# Refining an antibody Fv against an Anaerococcus zinc ribbon domain-containing protein

Target sequence: MDFLDGVFSKVSKASNKVSESAKTKLEESKLRKEYKNLEEEMNEALRLLGCEVYDRLEKGESLPDFKEDRENIKSLYEKLTSLNSQINILTSATRKCPNCGAIYEANSNFCPICGQKREVDG

Starting Fv, with its heavy chain (HC) and light chain (LC) each numbered sequentially: VH: QVQLVQSGPEVKKPGASVKVSCKASGYTSGYYGISWVRQAPGQGLEWLGWISLYNGKTNYAQKFQGRVTMTTDTSTSTASMELRSLRSDDTAVYYCARSYLRYDDDSDYFYARVLDPWGQGTLVTVSS VL: DIQMTQSPVSLSASVGDRVTITCRASQSIGSYLNWYQQKPGRAPKLLIYYASLLKTGGPSRFSGRGSETEFSLTISSLQPEDFATYYCQQDYSASPTFGQGTKLEIK

Predicted starting complex, target first:
Amino acid sequence: MDFLDGVFSKVSKASNKVSESAKTKLEESKLRKEYKNLEEEMNEALRLLGCEVYDRLEKGESLPDFKEDRENIKSLYEKLTSLNSQINILTSATRKCPNCGAIYEANSNFCPICGQKREVDG
Amino acid sequence: QVQLVQSGPEVKKPGASVKVSCKASGYTSGYYGISWVRQAPGQGLEWLGWISLYNGKTNYAQKFQGRVTMTTDTSTSTASMELRSLRSDDTAVYYCARSYLRYDDDSDYFYARVLDPWGQGTLVTVSS
Amino acid sequence: DIQMTQSPVSLSASVGDRVTITCRASQSIGSYLNWYQQKPGRAPKLLIYYASLLKTGGPSRFSGRGSETEFSLTISSLQPEDFATYYCQQDYSASPTFGQGTKLEIK
Repeated sequence: MDFLDGVFSKVSKASNKVSESAKTKLEESKLRKEYKNLEEEMNEALRLLGCEVYDRLEKGESLPDFKEDRENIKSLYEKLTSLNSQINILTSATRKCPNCGAIYEANSNFCPICGQKREVDG
Repeated sequence: QVQLVQSGPEVKKPGASVKVSCKASGYTSGYYGISWVRQAPGQGLEWLGWISLYNGKTNYAQKFQGRVTMTTDTSTSTASMELRSLRSDDTAVYYCARSYLRYDDDSDYFYARVLDPWGQGTLVTVSS
Repeated sequence: DIQMTQSPVSLSASVGDRVTITCRASQSIGSYLNWYQQKPGRAPKLLIYYASLLKTGGPSRFSGRGSETEFSLTISSLQPEDFATYYCQQDYSASPTFGQGTKLEIK
């Protein structure tokens, strides 16, 4: 009877750890997908605005202010910046040095405080 | 990827109304419109109008003025098109498609550019 | 409304052929002309916008050209999946309009 309970407990603990890691990776994946979609949206807005500018200049017309289109692009840029910050916050815990708790630099394999080599994970 | 998912097929009698819905998923901005285009069996594409999700403004094709109403619910990213006083020649597949907004300062008007992506279509059959 | 007239209404061709479809506007529309592909039982799909810009990820065998009132869509070497109906559409005006379509059939 205790064997089955012990197996159940071990499976439950392992499942919880995997679930927490999977949750973090899922949230990161959702944020990165949102970032990509929003970036594509901004790029298309810029292309279409560019087509209008080009057409007017080729016809010798004056350029209007493009007020609402420019405000939309500005809003998209602000949203992209915010998403990038959220992704950085979400991923900072996975960049902690296991030896001293310092955050690894984004491009470093070594802790800036203690020199512990970073173990790269999938 | 932005996807547009439409409501299911409808069968109606002449004189009735039909309402077709179009839900956008994966879209993160309200700076777009939804255009409605229909295709009768074996026929070409016919534009009915569009609605801006940005400001709720509409523009209807003259042929449908007075018979069509387009609405939005920005909280659910859903656009709807209602066609009234149905006739047998209104039998068609009704598509929604996203339009990109382009603001014109001189006229203070939003133009709808480019239809991408398209919904899967909704068959509306009008028969007695 | 701006009338869009496609030519031909239909044509037959073989895999590997080069095909050109034309579209004429009843007034100048600049380069505000889009091309859509529609297969039977499917929604239309954007191929080309602003007369000549291939949609990102679209097949490079499709090209568009033209401005003002005369436009064309060229498929450089037909593939089996290219047999479909093709529509041009102006989005210059507040009331966009489609051409009547060109049905491309396998010979």

All structures and effects on binding described here are computed predictions, not measurements.

## HC Y103→A + LC Y32→F + LC Y50→A

HC Y103 rests against target K67 and E68, LC Y32 hydrogen-bonds to target E52, and LC Y50 contacts target C51. What happens when these tyrosines are trimmed?

The mutant ranks far worse than the starting design, which remains the baseline. No reliable binding pose emerges. Losing two rings and three hydroxyls probably removes too much packing and hydrogen bonding.

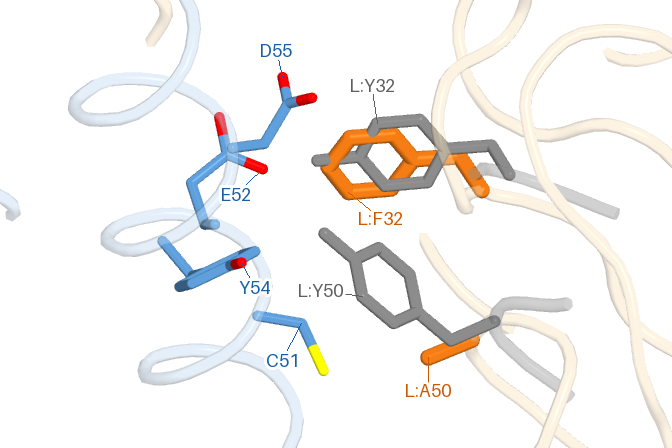
LC Y32→F + LC Y50→A near target C51 and E52, with old side chains gray, new ones orange and target residues blue. Throughout, dashed lines are the polar contacts of just the one model drawn; the discussion ignores those that don't recur across predictions.

## HC D105→E + HC F110→L

HC D105 hydrogen-bonds to the target backbone at F66 and K67, while HC F110 lies against target E68. Can similar side chains stand in?

Predicted affinity decreases. HC E105 loses both bonds while staying near the like-charged target D65, and HC L110 only grazes E68. Hydrogen bonds need precise geometry, so one extra methylene may matter.

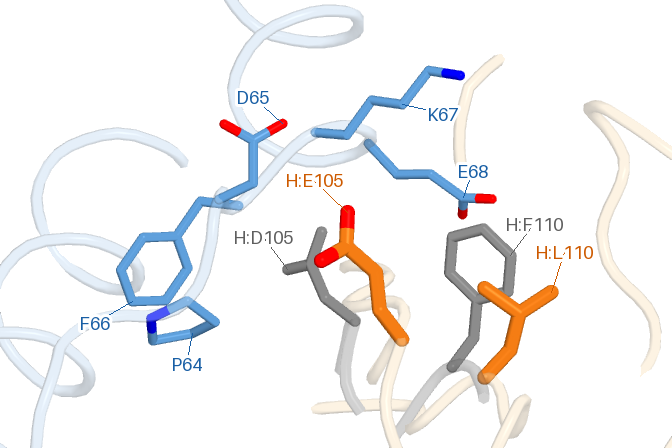
HC D105→E + HC F110→L beside target P64 through E68.

## HC R102→N + HC Y103→D + HC F110→H

HC R102 forms salt bridges with target E52 and D69, and both aromatic residues touch target E68. How do smaller polar residues fare?

They rank far worse, and the complex cannot be placed with confidence. Removing a positive charge and adding a negative one likely suits this acidic patch poorly.

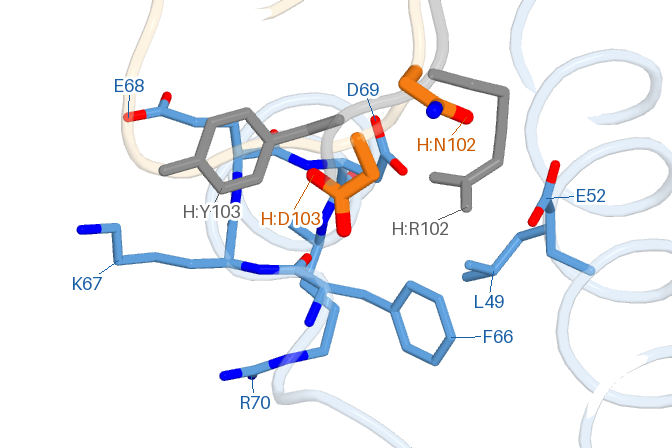
HC R102→N + HC Y103→D, overlaid on the baseline pose near target E52, E68 and D69.

## HC S29→R + LC Y50→L

HC S29 hydrogen-bonds to target E41, and LC Y50 leans on target C51 and bonds to its backbone. What do arginine and leucine bring?

A large decrease in predicted affinity follows, with no dependable pose. Leucine lacks tyrosine's hydroxyl, and arginine may crowd the serine's site, so either could be responsible.

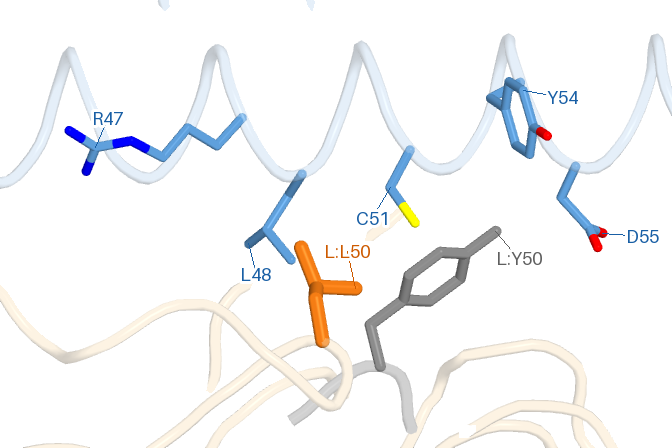
LC Y50→L beside target L48, C51 and D55.

## HC G26→Y + LC G30→Q + LC Y49→V

HC G26 skims target N37, LC G30 skims target D55 and K59, and the framework residue LC Y49 sits against target L48. Does redistributing bulk help?

This mutant ranks far worse, and its placement is uncertain. Valine may fall short of L48, or the loops may need glycine's backbone freedom.

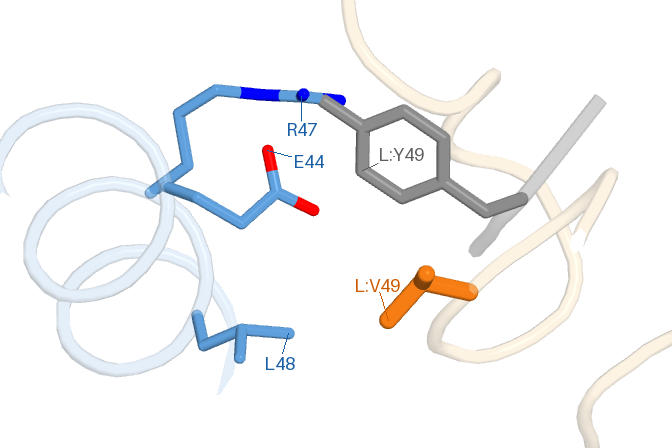
LC Y49→V near target E44, R47 and L48.

## HC R102→S + HC D104→A + HC R113→M

All three form salt bridges: HC R102 with target E52 and D69, HC D104 with target R56, and HC R113 with E52. What if they become neutral?

Predicted affinity decreases sharply, leaving no convincing pose. The acidic target surface plausibly needs a positive partner, though the three losses cannot be separated.

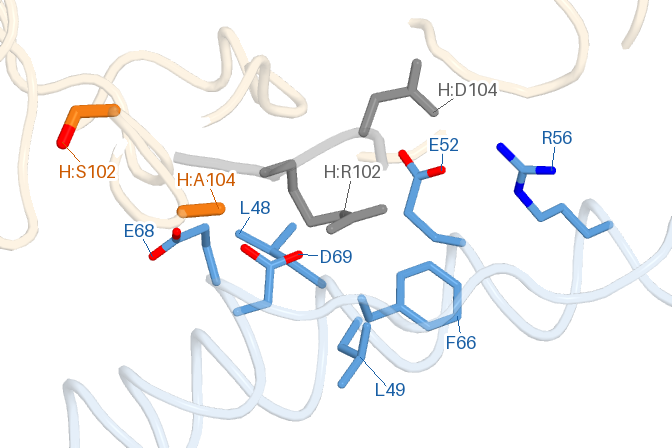
HC R102→S + HC D104→A, overlaid on the baseline pose near target E52, R56 and D69.

## HC Y103→F + LC L53→R

HC Y103 touches target K67 and E68 and bonds through its backbone to D69, while LC L53 brushes target C51. What comes of removing a hydroxyl and adding a charge?

The pair ranks far worse, without a trustworthy structure to explain why. Phenylalanine retains the ring and backbone, which casts some suspicion on the arginine.

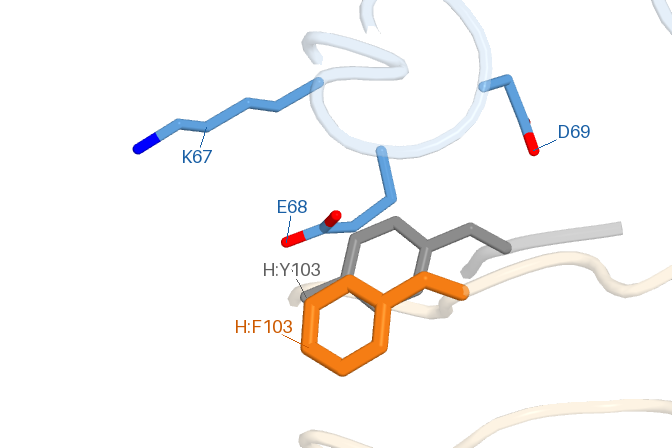
HC Y103→F beside target K67, E68 and D69.

## HC Y100→L + HC R102→K + HC D104→S

HC Y100 presses on target E44 and L48, HC R102 pairs with target E52 and D69, and HC D104 pairs with target R56. How does this reworking of CDR-H3 turn out?

Predicted affinity increases, and the mutant becomes the baseline. HC L100 keeps both packing partners, HC K102 keeps the D69 bridge, and HC S104 makes no lasting contact. Elsewhere, HC R98 gains a salt bridge to target E44. Shedding an acid while retaining a base may suit this negative surface, but no single replacement can take the credit.

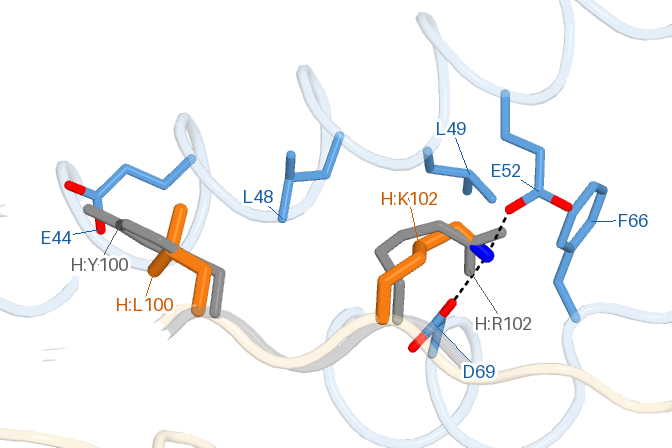
HC Y100→L + HC R102→K near target E44, L48, E52 and D69.

## HC Y32→F + LC Y32→K

HC Y32 has no stable contact, and LC Y32 now only grazes target E52. What do phenylalanine and lysine change?

The design ranks far worse. LC K32 does form a salt bridge with E52, and HC F32 stays out of contact, but the pose shifts and HC hydrogen bonds to target N37 and E41 disappear. The new bridge may come at the expense of the wider fit.

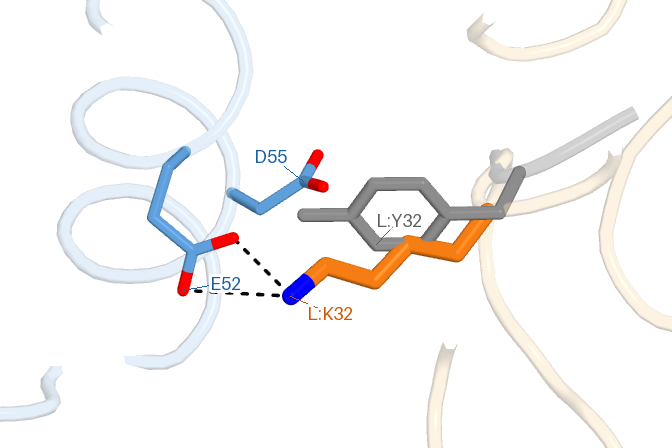
LC Y32→K beside target E52 and D55.

## HC L100→Y + HC K102→R + HC D105→E

HC L100 touches target E44 and L48, HC K102 bridges to target D69, and HC D105 bonds to the target backbone at F66 and K67. What if the first two revert and the third lengthens?

Predicted affinity decreases. HC Y100 keeps the same partners, HC R102 bridges to target E52 but approaches the positive R56, and HC E105 retains only the F66 bond. Both mutants carrying this glutamate lose backbone bonds, suggesting a poorer fit than aspartate.

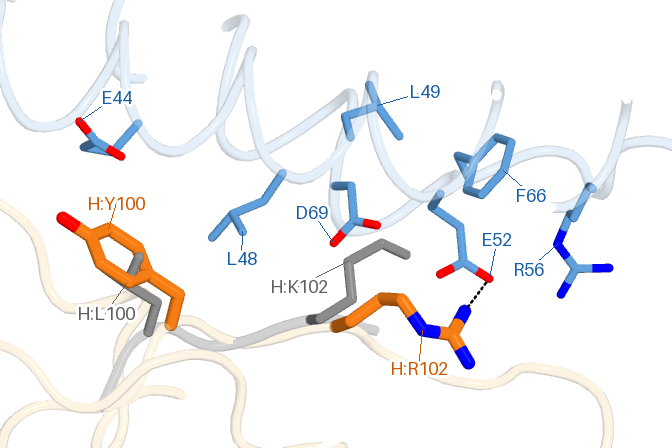
HC L100→Y + HC K102→R near target L48, E52, R56 and D69.

## HC Y109→Q + LC S52→R

Neither HC Y109, in CDR-H3, nor LC S52, in CDR-L2, touches the target consistently. Can replacing them matter?

The mutant ranks better and is carried forward as the baseline. LC R52 lies against target C51 and forms a salt bridge with D55, while HC Q109 makes no stable contact. The pose shifts, bringing HC Y27 to target S75 and L76. Arginine's long reach to an acid is a plausible cause, although the glutamine may contribute indirectly.

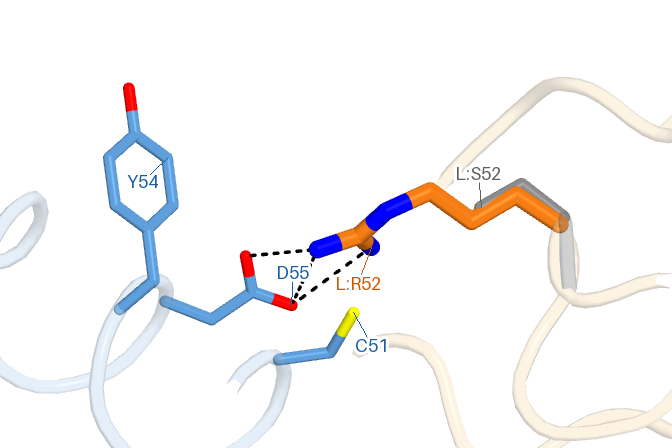
LC S52→R near target C51, Y54 and D55, with the earlier binder overlaid on the mutant's pose.

## HC Y27→I + HC Y31→H + HC Y103→K

HC Y27 contacts target L38, S75 and L76, and HC Y31 engages target K67, E68, E71 and N72. HC Y103 bonds through its backbone to E68. Are these tyrosines needed?

Predicted affinity is about unchanged, so the baseline stays. HC I27 loses its contacts, HC H31 still holds E68 and E71, and HC K103 keeps the backbone bond. New contacts from HC T28, S29 and D105 may offset the losses.

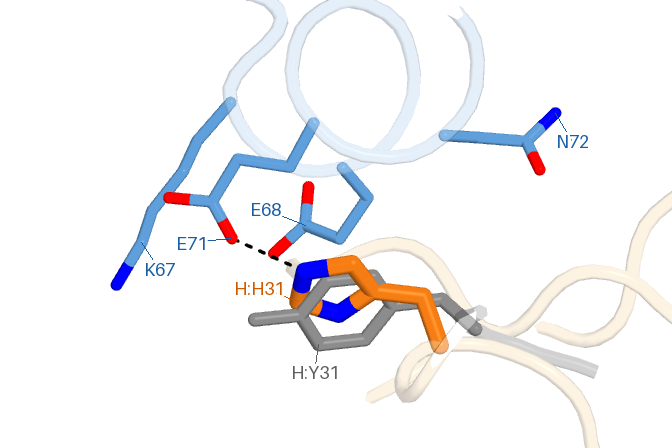
HC Y31→H among target K67, E68, E71 and N72.

## HC K102→H + LC L54→D + LC T56→Y

HC K102 now bridges target E52 and D69, LC L54 has no regular partner, and LC T56 hydrogen-bonds to target E44 and R47. Where does this combination rank?

It ranks worse. HC H102 offers a hydrogen bond to D69 in place of the salt bridges, LC D54 just brushes R47, and LC Y56 loses threonine's side-chain bonds. Histidine is mostly neutral, so weaker charge pairing is one likely cost.

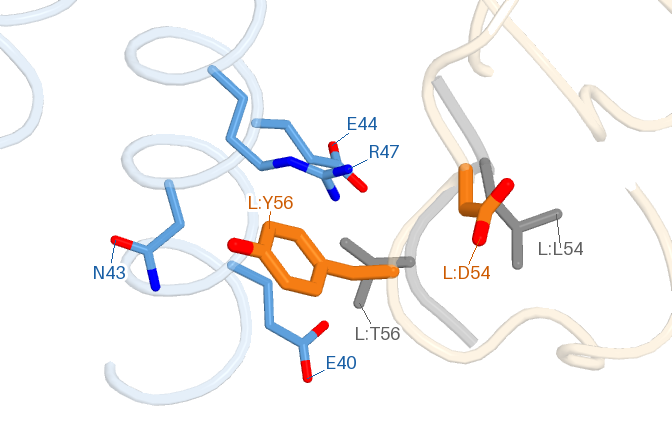
LC L54→D + LC T56→Y near target E40, E44 and R47.

## HC L101→F + LC G30→H + LC L54→F

HC L101 lightly touches target E68, LC G30 skims target K59, and LC L54 lacks a stable contact. What do rings do at these margins?

Predicted affinity decreases greatly. HC F101 settles against E68, LC H30 bonds to K59 and LC F54 grazes target R47, but HC Y27 and Y31 lose contacts. The added bulk may disturb the loops, though the contacts alone do not explain so large a drop.

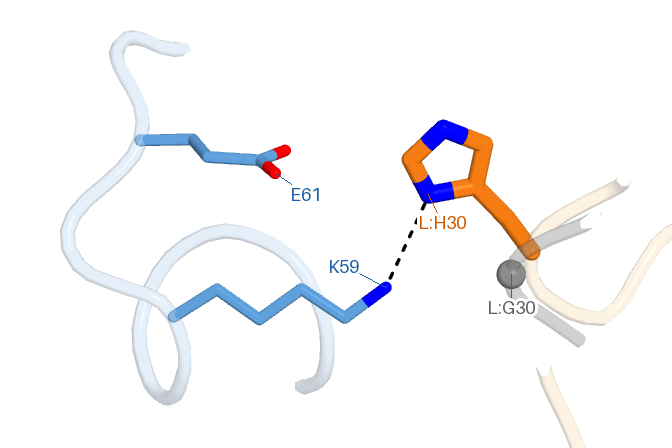
LC G30→H beside target K59 and E61.

## HC G30→Q + LC Y49→K + LC K55→L

HC G30 brushes target N72, LC Y49 rests on target E44 and L48, and LC K55 forms a salt bridge with E44. Can the positive charge move from one site to the other?

The result ranks far worse and has no reliable pose. Leucine cannot form the bridge, and lysine is probably a poor substitute for a ring against the nonpolar L48.

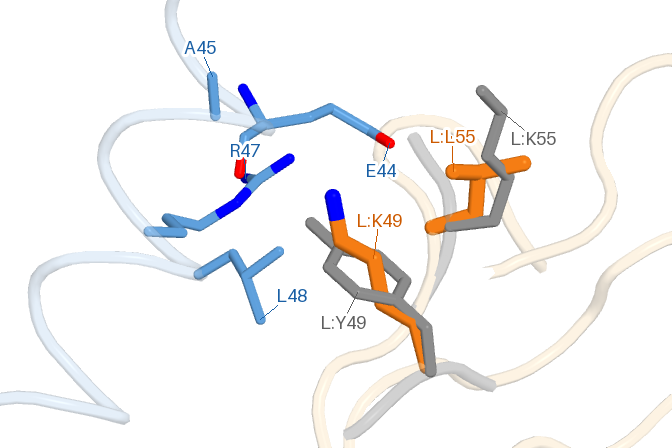
LC Y49→K + LC K55→L, overlaid on the baseline pose near target E44 and L48.

## HC Y31→S + LC K55→L

HC Y31 hydrogen-bonds to target K67, E71 and N72, while LC K55 pairs with target E44. How do serine and leucine compare?

There is a steep decrease in predicted affinity. Neither new residue holds a contact, and the pose shifts. Removing two separate anchors together probably unseats the antibody.

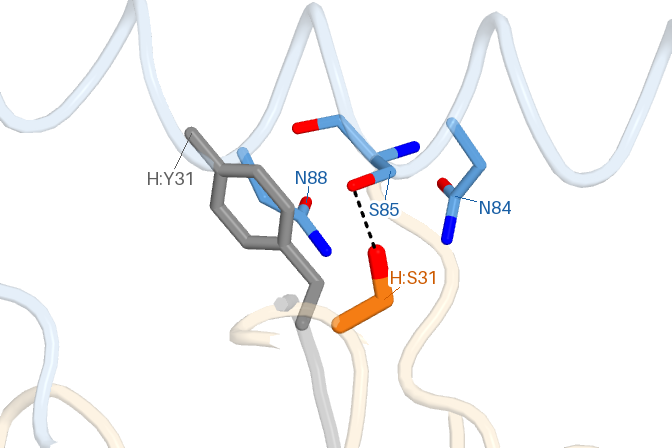
HC Y31→S with target N84, S85 and N88, and the earlier binder overlaid on the mutant's pose.

## HC Y31→T + HC Y32→D + HC F110→L

HC Y31 and HC F110 both lie against target E68, and HC Y32 now hydrogen-bonds to target E41. What follows when all three rings are replaced?

The mutant ranks far worse, with no well-defined pose. Lost packing and an aspartate facing the negative E41 are both plausible causes.

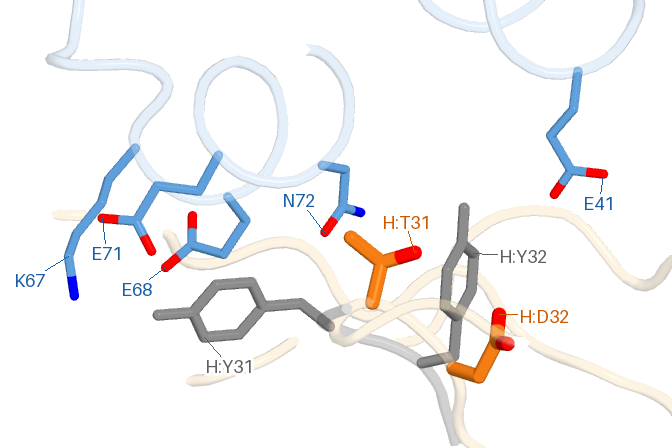
HC Y31→T + HC Y32→D, overlaid on the baseline pose near target E41, E68 and E71.

## The resulting design and what the target favors

The best design carries HC Y100→L + HC R102→K + HC D104→S + HC Y109→Q + LC S52→R. It ranks far better than the start, and its predicted interface is moderately confident.

Final sequence: VH: QVQLVQSGPEVKKPGASVKVSCKASGYTSGYYGISWVRQAPGQGLEWLGWISLYNGKTNYAQKFQGRVTMTTDTSTSTASMELRSLRSDDTAVYYCARSLLKYSDDSDQFYARVLDPWGQGTLVTVSS VL: DIQMTQSPVSLSASVGDRVTITCRASQSIGSYLNWYQQKPGRAPKLLIYYARLLKTGGPSRFSGRGSETEFSLTISSLQPEDFATYYCQQDYSASPTFGQGTKLEIK

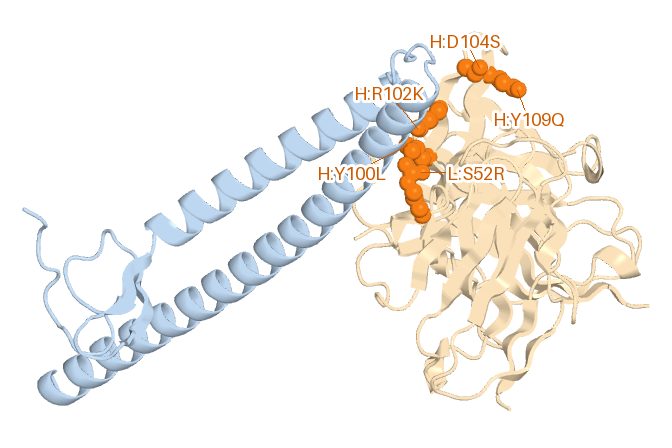
The whole complex, with the target pale blue, the binder pale orange and side chains that differ from the start as orange spheres.

The predictions favor positive side chains facing the acids on the target's helices: HC R98 at E41, HC K102 at E52 and D69, LC R52 at D55, and LC K55 at E44. They also favor rings that pack or hydrogen-bond, with LC Y32, Y49 and Y50 along target E44 to D55, and HC Y31 and F110 around target E68. Histidine appears tolerable at HC 31, and the hydroxyls of HC Y32 and LC T56 supply further bonds.

Because every mutant combines replacements, the cautions are inferences. The predictions disfavor neutralizing HC 102 or LC 55, adding acids near the target's own, trading the central rings for nonaromatic side chains, and enlarging loop glycines. Even a new salt bridge seems to help only when the rest of the interface can accommodate it.